Side-chain edits in a minibinder against a bacterial peptidyl-prolyl cis-trans isomerase

The target is a bacterial peptidyl-prolyl cis-trans isomerase, with the sequence: MTDLTKQDSRSLLCHMNIVLEDGSTAESTKSSGKPSRLNIGDGSLSPAFEDQLKDLNEGDKHQFTLAAKDAFGESNPDAVHYMDRSRFPADMELEEGVIVSFGGPGGSEIPGIIRDTAGDSITVDLNHPLAGRTITFELEVVSVITE

The starting minibinder, of 94 residues, is the initial parent sequence: HKYLKKVKMDEDLSPNSEDQYIKFSYKILSIGLAGVLPEKPEEISDKDLEYDRWKLANLYLYYKKNGEKEKAEKVYKKFEELYEEFLKRKKERQ

A model of the two together, with the target as the first chain:
């Protein structure tokens, strides 16, 4: 009895580097020596990312590049907010690079980075720092797990 | 907590509340966090220090929301270390 839907339950145990366009490494599993598990088909990975994993086997090294829309998303101008300074506690020190938690009416909290404090308003960036970036992934498959 | 102060908003500022990119981001961050917590903050570049502080803040808020208190506190302690390095660099440049 073969169930083809179970073949979509592949997981890979991989070492990974995430490399930016300028060649710098944004993330790496190799610093700790601990590979990470990538579950295929559970909705945690973009479809373009999953397509790159389909034919990989133990010991494979695979490098691929994804446009922003298929990696961490496009930079969204609507995620950059210009807020009056009065909306911030008066004793909060606001400088470029400060990270602040922003809490919404539904109880959500997300971090934002202060980008500009000059003038009458504070510029807050709520984008993922890698949004808008073309990302190169360098994978080394340690093992394949099939359920 | 001394850092990562909260600002209350009248509206939800989430760029996309149902975005698969948010799920993808958390998945990749969890992988990276498991492998990369800098031991020597003073050796981190300015660019990496900004990303690492954001990553730790984001993970802290994620763990806090999901009731993972021990993980949240471990992440916050590392966030504090990097944040103090950030503040030190700001002071030195003034």
């Amino acid at each position: 009895m073969t169930d083809l839907t179970k073949q979509d339950s592949r997981s890979l145990l991989c070492h990974m580097n995430i490399v930016l366009e300028d060649g710098s490494t944004a993330e790496s599993t190799k610093s700790s020596g601990k590979p990470s598990r990538l579950n295929i088909g559970d909705g945690s990975l973009s479809p373009a990312f999953e397509d790159q994993l389909k034919d990989l086997n133990e010991g494979d090294k695979h490098q691929f590049t994804l446009a922003a829309k298929d990696a961490f998303g496009e930079s969204n101008p609507d995620a950059v907010h210009y807020m009056d300074r009065s909306r911030f506690p008066a004793d909060m020190e606001l400088e470029e690079g400060v990270i602040v938690s922003f809490g919404g009416p539904g109880g959500s909290e997300i971090p934002g980075i202060i980008r500009d404090t000059a003038g009458d308003s504070i510029t807050v960036d709520l984008n993922h720092p890698l949004a808008g970036r073309t990302i190169t992934f360098e994978l080394e498959v340690v093992s394949v797990i099939t359920e | 907590h001394k850092y990562l102060k909260k600002v209350k908003m009248d509206e939800d500022l989430s760029p996309n509340s149902e975005d698969q990119y948010i799920k993808f981001s958390y998945k990749i961050l969890s992988i990276g966090l498991a492998g990369v917590l800098p031991e020597k903050p003073e050796e981190i570049s300015d660019k990496d220090l900004e990303y690492d502080r954001w990553k730790l803040a984001n993970l802290y808020l994620y763990y806090k929301k999901n009731g993972e208190k021990e993980k949240a506190e471990k992440v916050y302690k590392k966030f504090e270390e990097l944040y103090e390095e950030f503040l030190k660099r700001k002071k030195e440049r003034q």

Nothing here is measured in a laboratory: structures and outcomes alike are computed predictions.

In the first trial the binder is changed by p.Gly35Ala, with no net effect on predicted binding. Gly35 lies in a binder loop and hydrogen-bonds through its backbone to target Ser32. Alanine keeps that bond, adds a main-chain bond to the same serine and rests against target Thr29. There appears to be room for a methyl group but little reward for it, and the parent sequence is retained.

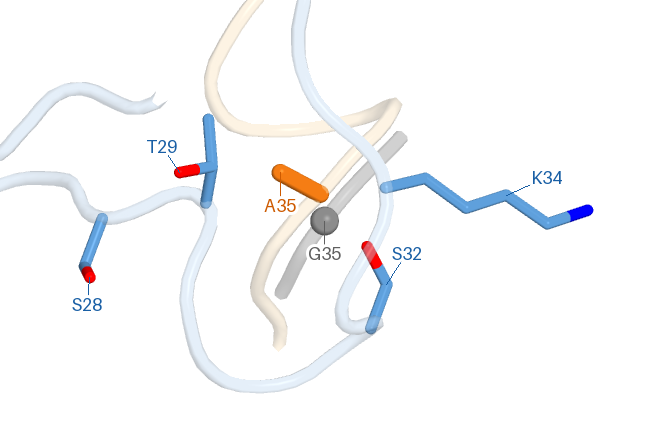
The p.Gly35Ala site with target Ser28, Thr29, Ser32 and Lys34; close-ups show the old side chain in gray, the new one in orange and target residues in blue. In every panel, a dashed line is a polar contact in that particular model; some don't hold up in repeat predictions, and the text doesn't count them.

The second trial makes p.Leu4Arg + p.Phe86Gly, and predicted binding deteriorates sharply. Binder Leu4, in the N-terminal loop, lies against target Ile99, Val100 and Ser101, while Phe86 in the third helix covers target Gly97 and Val98. Neither replacement keeps a stable contact, and binder Lys5 loses its main-chain bond to target Ser101. Stripping nonpolar cover from this largely hydrophobic strand probably explains the loss, although the share of each edit is unknown. Both are discarded.

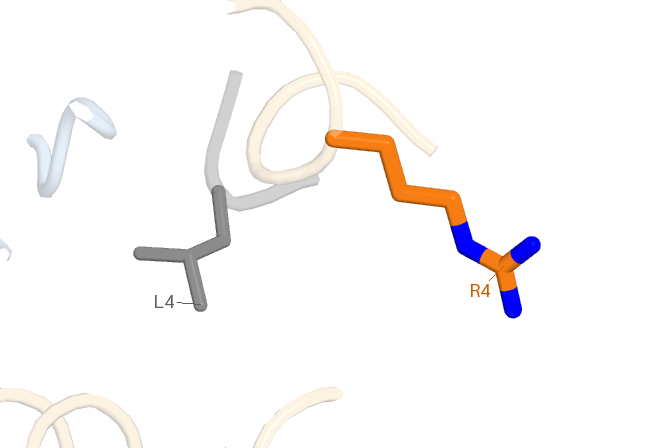
The p.Leu4Arg site, with the old binder laid onto the new pose and no target residue near enough to be drawn.

Next to the parent sequence, the p.Tyr51Phe variant is predicted to bind about equally well. Tyr51, in the binder's second helix, hydrogen-bonds to target Glu27 and sits against that residue, Pro129 and Leu130. Phenylalanine gives up target Glu27 but keeps Pro129 and Leu130 and meets Ala26. This suggests that the ring matters more than its hydroxyl. Tyrosine stays.

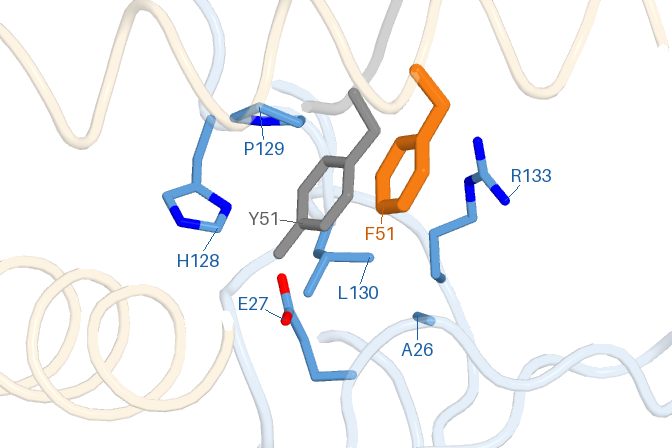
The p.Tyr51Phe site, with target residues including Ala26, Glu27, Pro129 and Leu130.

In the fourth trial, p.Ile31Leu + p.Trp54Arg makes for a better predicted binder. Position 31, in the binder's first helix, keeps target Met16 and exchanges Ser36 for Thr29. In the second helix, Trp54 lies against target Pro111, Ile113, His128 and Pro129; arginine retains Ile113 and Pro129 and adds a hydrogen bond to the backbone of target Asn127. Its aliphatic stem and polar tip may suit this mixed surface despite the like charge of nearby target Arg115, but neither edit is tested alone. Both enter the parent sequence.

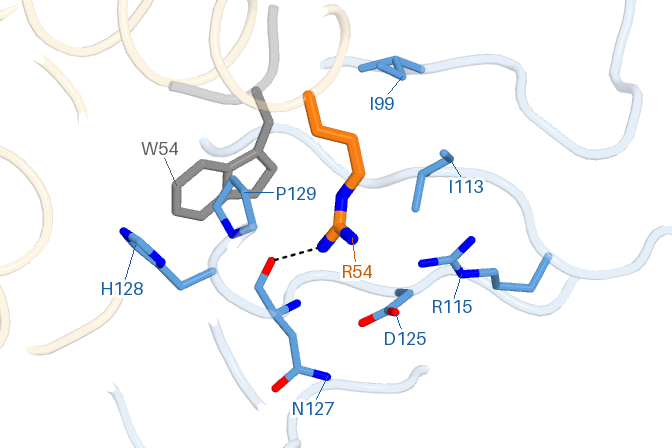
The p.Trp54Arg site, with target residues including Ile113, Arg115, Asn127 and Pro129.

With p.Leu13Lys, the modelled complex seems about as tightly bound as that of the new parent sequence. This binder loop residue moves from target Leu126 to His81, while binder Met9 loses target Met83 and binder Glu11 loses a salt bridge to target Arg87. The loop apparently tolerates a charged side chain in place of a hydrophobic one. The edit is not kept.

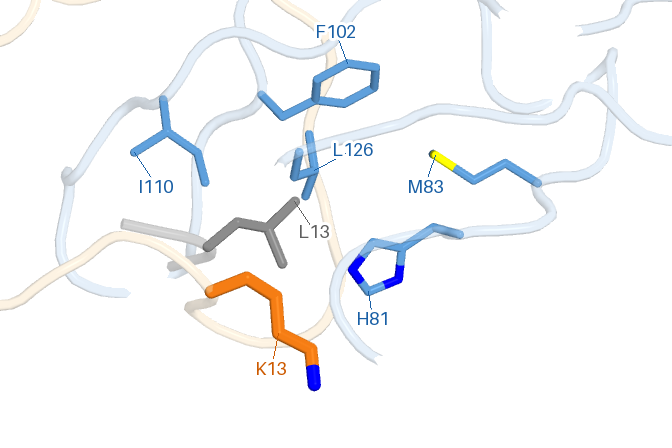
The p.Leu13Lys site, with target residues including His81, Met83 and Leu126.

The sixth trial changes the binder by p.Phe24Tyr + p.Leu61Phe, and predicted binding is impaired. Phe24, in the first helix, sits among target Leu45, Phe49 and Phe72; tyrosine touches Ser44 and Leu45 but neither aromatic ring. Leu61, in the second helix, meets target Glu109, Ile110 and Pro111, and phenylalanine trades Ile110 for Ser101. A hydroxyl may be unwelcome in the nonpolar cluster, though the bulkier ring at 61 could also be responsible. Neither edit is carried forward.

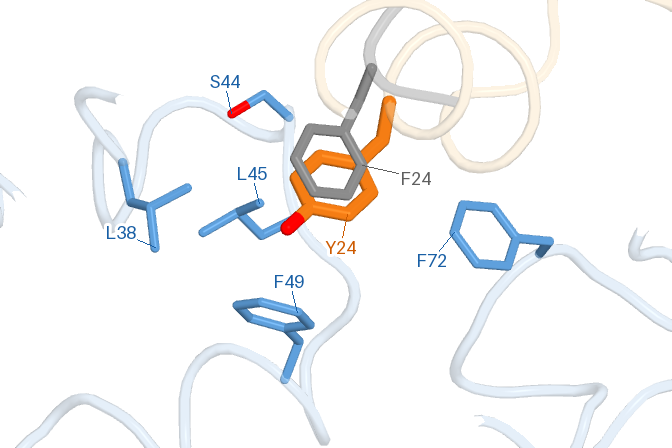
The p.Phe24Tyr site with target Leu38, Ser44, Leu45, Phe49 and Phe72.

The seventh trial makes p.Asp12Pro + p.Leu61Asn, and predicted binding falls far below that of the parent sequence. Beforehand, binder loop residue Asp12 hydrogen-bonds to target Ser108, and binder Leu61 covers target Glu109 to Pro111. The variant cannot be placed reliably on the target, so there are no new contacts to interpret. Proline cannot supply aspartate's side-chain bond and asparagine is a poor substitute for a hydrophobic surface, so either might contribute. The pair is dropped.

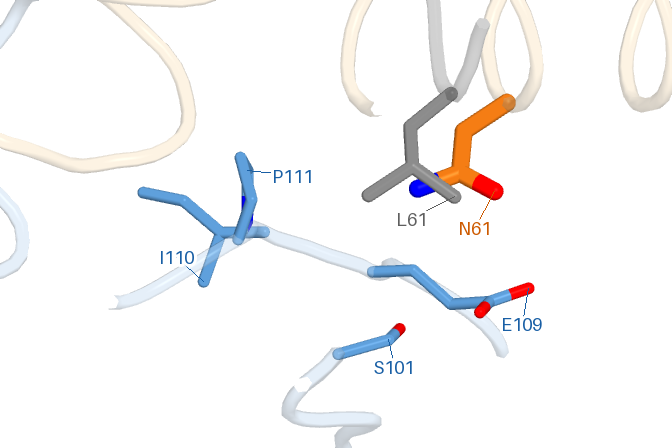
The p.Leu61Asn site, with the variant laid onto the earlier design's pose beside target Ser101, Glu109, Ile110 and Pro111.

Compared with the parent sequence, the p.Arg53Asn + p.Phe86Leu variant is expected to bind worse. Arg53, in the binder's second helix, lies along target Ile99 and bonds to the backbone of target Gly97, while binder Phe86 covers Gly97 and Val98. Asn53 only grazes Ile99, and Leu86 scarcely reaches Gly97. Both replacements seem too small for this strand, even though binder Tyr83 now engages target Ile99. The parent sequence stands.

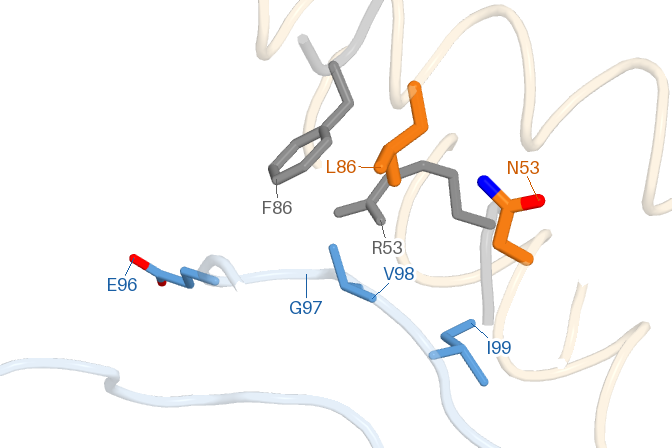
The p.Arg53Asn + p.Phe86Leu sites with target Glu96, Gly97, Val98 and Ile99.

In the ninth trial, p.Arg53Met makes for a better binder in the prediction. Methionine forgoes the hydrogen bond to target Gly97 but stays against target Ile99. Elsewhere, binder Lys6 and Met9 gain contact with target Gly103, while binder Leu4 loses target Val100 and Ser101. Read with the asparagine variant, this suggests that position 53 benefits from a long nonpolar reach to Ile99 more than from charge or hydrogen bonding. Met53 joins Leu31 and Arg54 in the parent sequence.

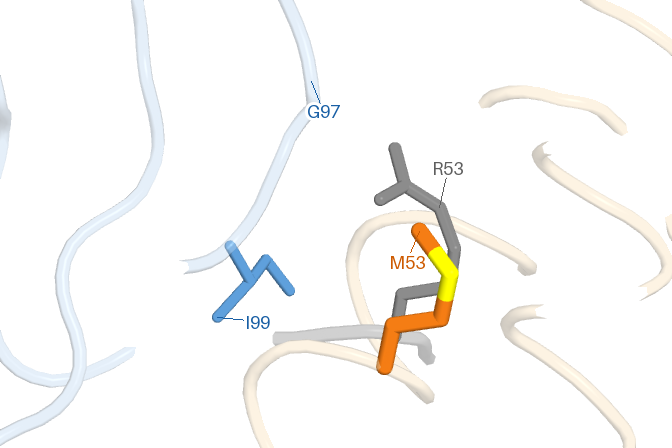
The p.Arg53Met site with target Gly97 and Ile99.

With p.Tyr21Phe, the computed complex appears roughly as tight as before. Tyr21, in the binder's first helix, rests on target Phe72 and hydrogen-bonds to its backbone. Phenylalanine preserves the packing without the bond, so, as at position 51, the hydroxyl seems dispensable. The parent sequence is unchanged.

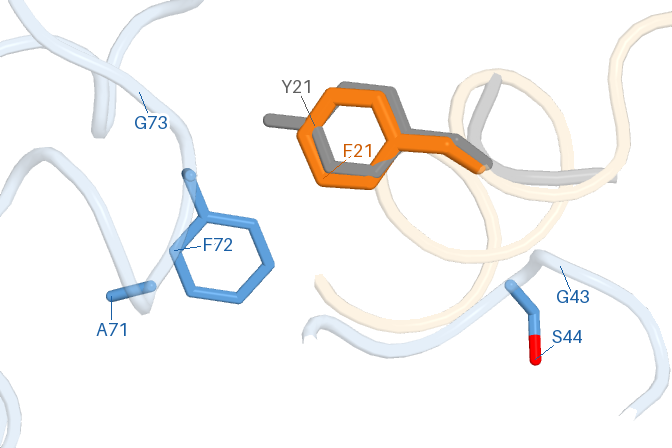
The p.Tyr21Phe site, with target residues including Ala71, Phe72 and Gly73.

The eleventh trial alters the binder by p.Tyr83His, and weaker predicted binding follows. Tyr83, in the third helix, lies against target Ile99 and bonds to its backbone. Histidine keeps both interactions, adds a bond to the backbone of target Gly97 and touches target Val98. These local contacts do not explain the decline; distant losses, such as the bond from binder Ser14 to target Ser108, may play a part. Tyrosine is retained.

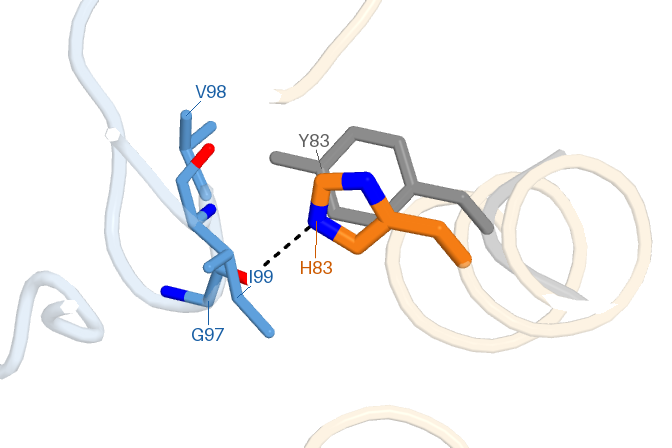
The p.Tyr83His site with target Gly97, Val98 and Ile99.

The twelfth trial introduces p.Gln20Arg + p.Lys55His, and computed binding deteriorates relative to the parent sequence. Gln20, in the binder's first helix, rests on target Ser44, whereas arginine merely brushes target Pro47 and Lys69. In the second helix, histidine replaces the salt bridge from Lys55 to target Glu27 with a hydrogen bond. Losing the charge pair is a plausible cost, as is bringing arginine near a lysine, but the two cannot be separated. Neither edit is kept.

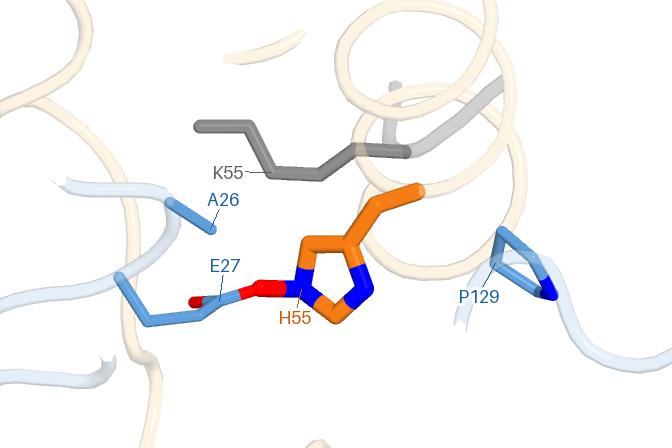
The p.Lys55His site with target Ala26, Glu27 and Pro129.

Beside the parent sequence, the p.Asp12Pro variant is predicted to bind the target worse. Proline loses the hydrogen bond to target Ser108 and makes only glancing contact with target His81 and Pro105. Binder Ser14 also loses its bond to Ser108, and binder Leu13 shifts from target His81 to Phe102. The rigid residue probably reshapes the loop as well as removing a polar anchor. The edit is set aside.

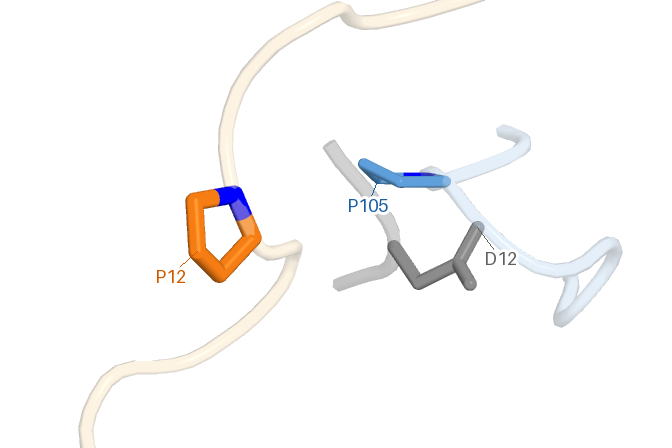
The p.Asp12Pro site with target Pro105, the old binder laid onto the new pose.

In the fourteenth trial, p.Leu31Tyr + p.Phe86Leu makes for a far worse predicted binder. Binder Leu31 lies against target Glu27 and Thr29, whereas tyrosine meets Ser36 instead. Leucine at binder position 86 keeps target Gly97 but loses Val98. The ring at 31 may be too large for the site leucine occupies, although every variant lacking Phe86 also fares poorly, and neither edit is isolated. Both are discarded.

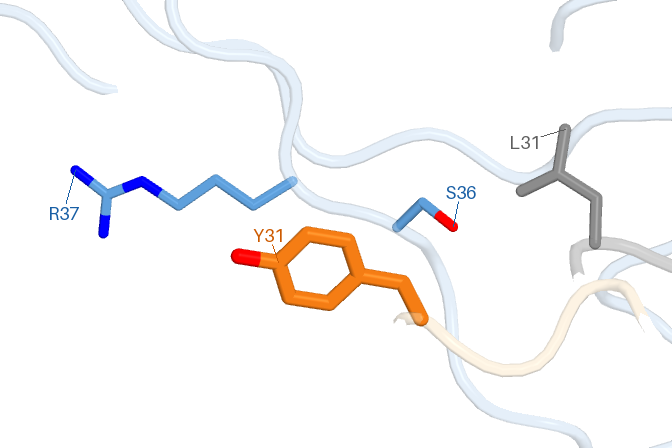
The p.Leu31Tyr site with target Ser36 and Arg37, the old binder laid onto the new pose.

With p.Lys8Glu + p.Asp12Pro, the modelled complex seems more loosely bound. Lys8, in the binder's strand, only skims target Arg87 and Gly103, and glutamate is similarly marginal at Gly103. The bonds from binder positions 12 and 14 to target Ser108 again disappear. Since proline alone also lowers predicted binding, it may account for this result without the charge reversal. The pair is not adopted.

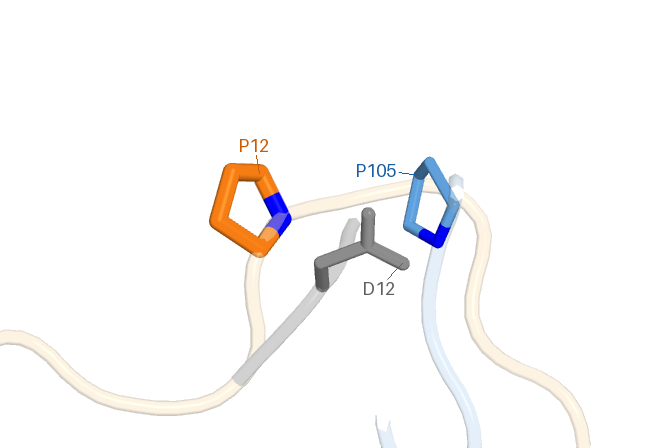
The p.Asp12Pro site in the double variant with target Pro105, the old binder laid onto the new pose.

The best design overall carries p.Ile31Leu + p.Arg53Met + p.Trp54Arg and is predicted to bind far better than the starting design. Its sequence is: HKYLKKVKMDEDLSPNSEDQYIKFSYKILSLGLAGVLPEKPEEISDKDLEYDMRKLANLYLYYKKNGEKEKAEKVYKKFEELYEEFLKRKKERQ

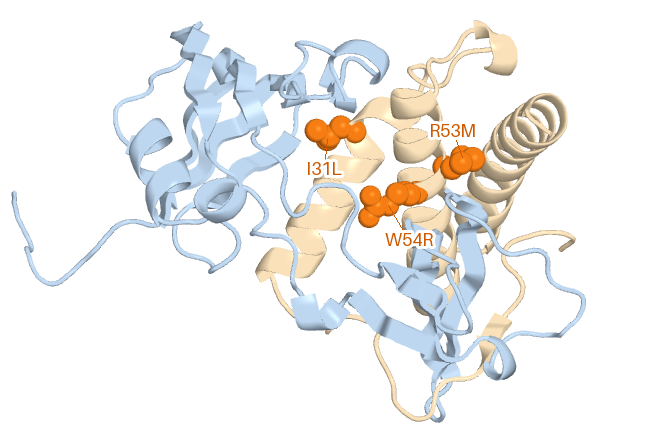
The whole final complex, with the target in pale blue, the binder in pale orange and side chains that differ from the start as orange spheres.

The predictions favor a binder that covers the target strand from Gly97 to Gly103, pairing with its backbone through binder Lys5, Val7 and Met9 and presenting substantial hydrophobic side chains at Leu4, Met53, Tyr83 and Phe86. Single edits support methionine over arginine at 53, tyrosine over histidine at 83, and aspartate over proline at 12, opposite target Ser108. Either tyrosine or phenylalanine serves at 21 and 51, and alanine at 35 and lysine at 13 are tolerated.

On the less certain evidence of paired edits, the predictions also favor binder Phe24 against target Phe49 and Phe72, Leu61 against target Ile110 and Pro111, Lys55 opposite target Glu27, and Leu31 together with Arg54. They disfavor arginine at binder positions 4 and 20, smaller residues at 86, asparagine at 53 or 61, phenylalanine at 61, and tyrosine at 24 or 31.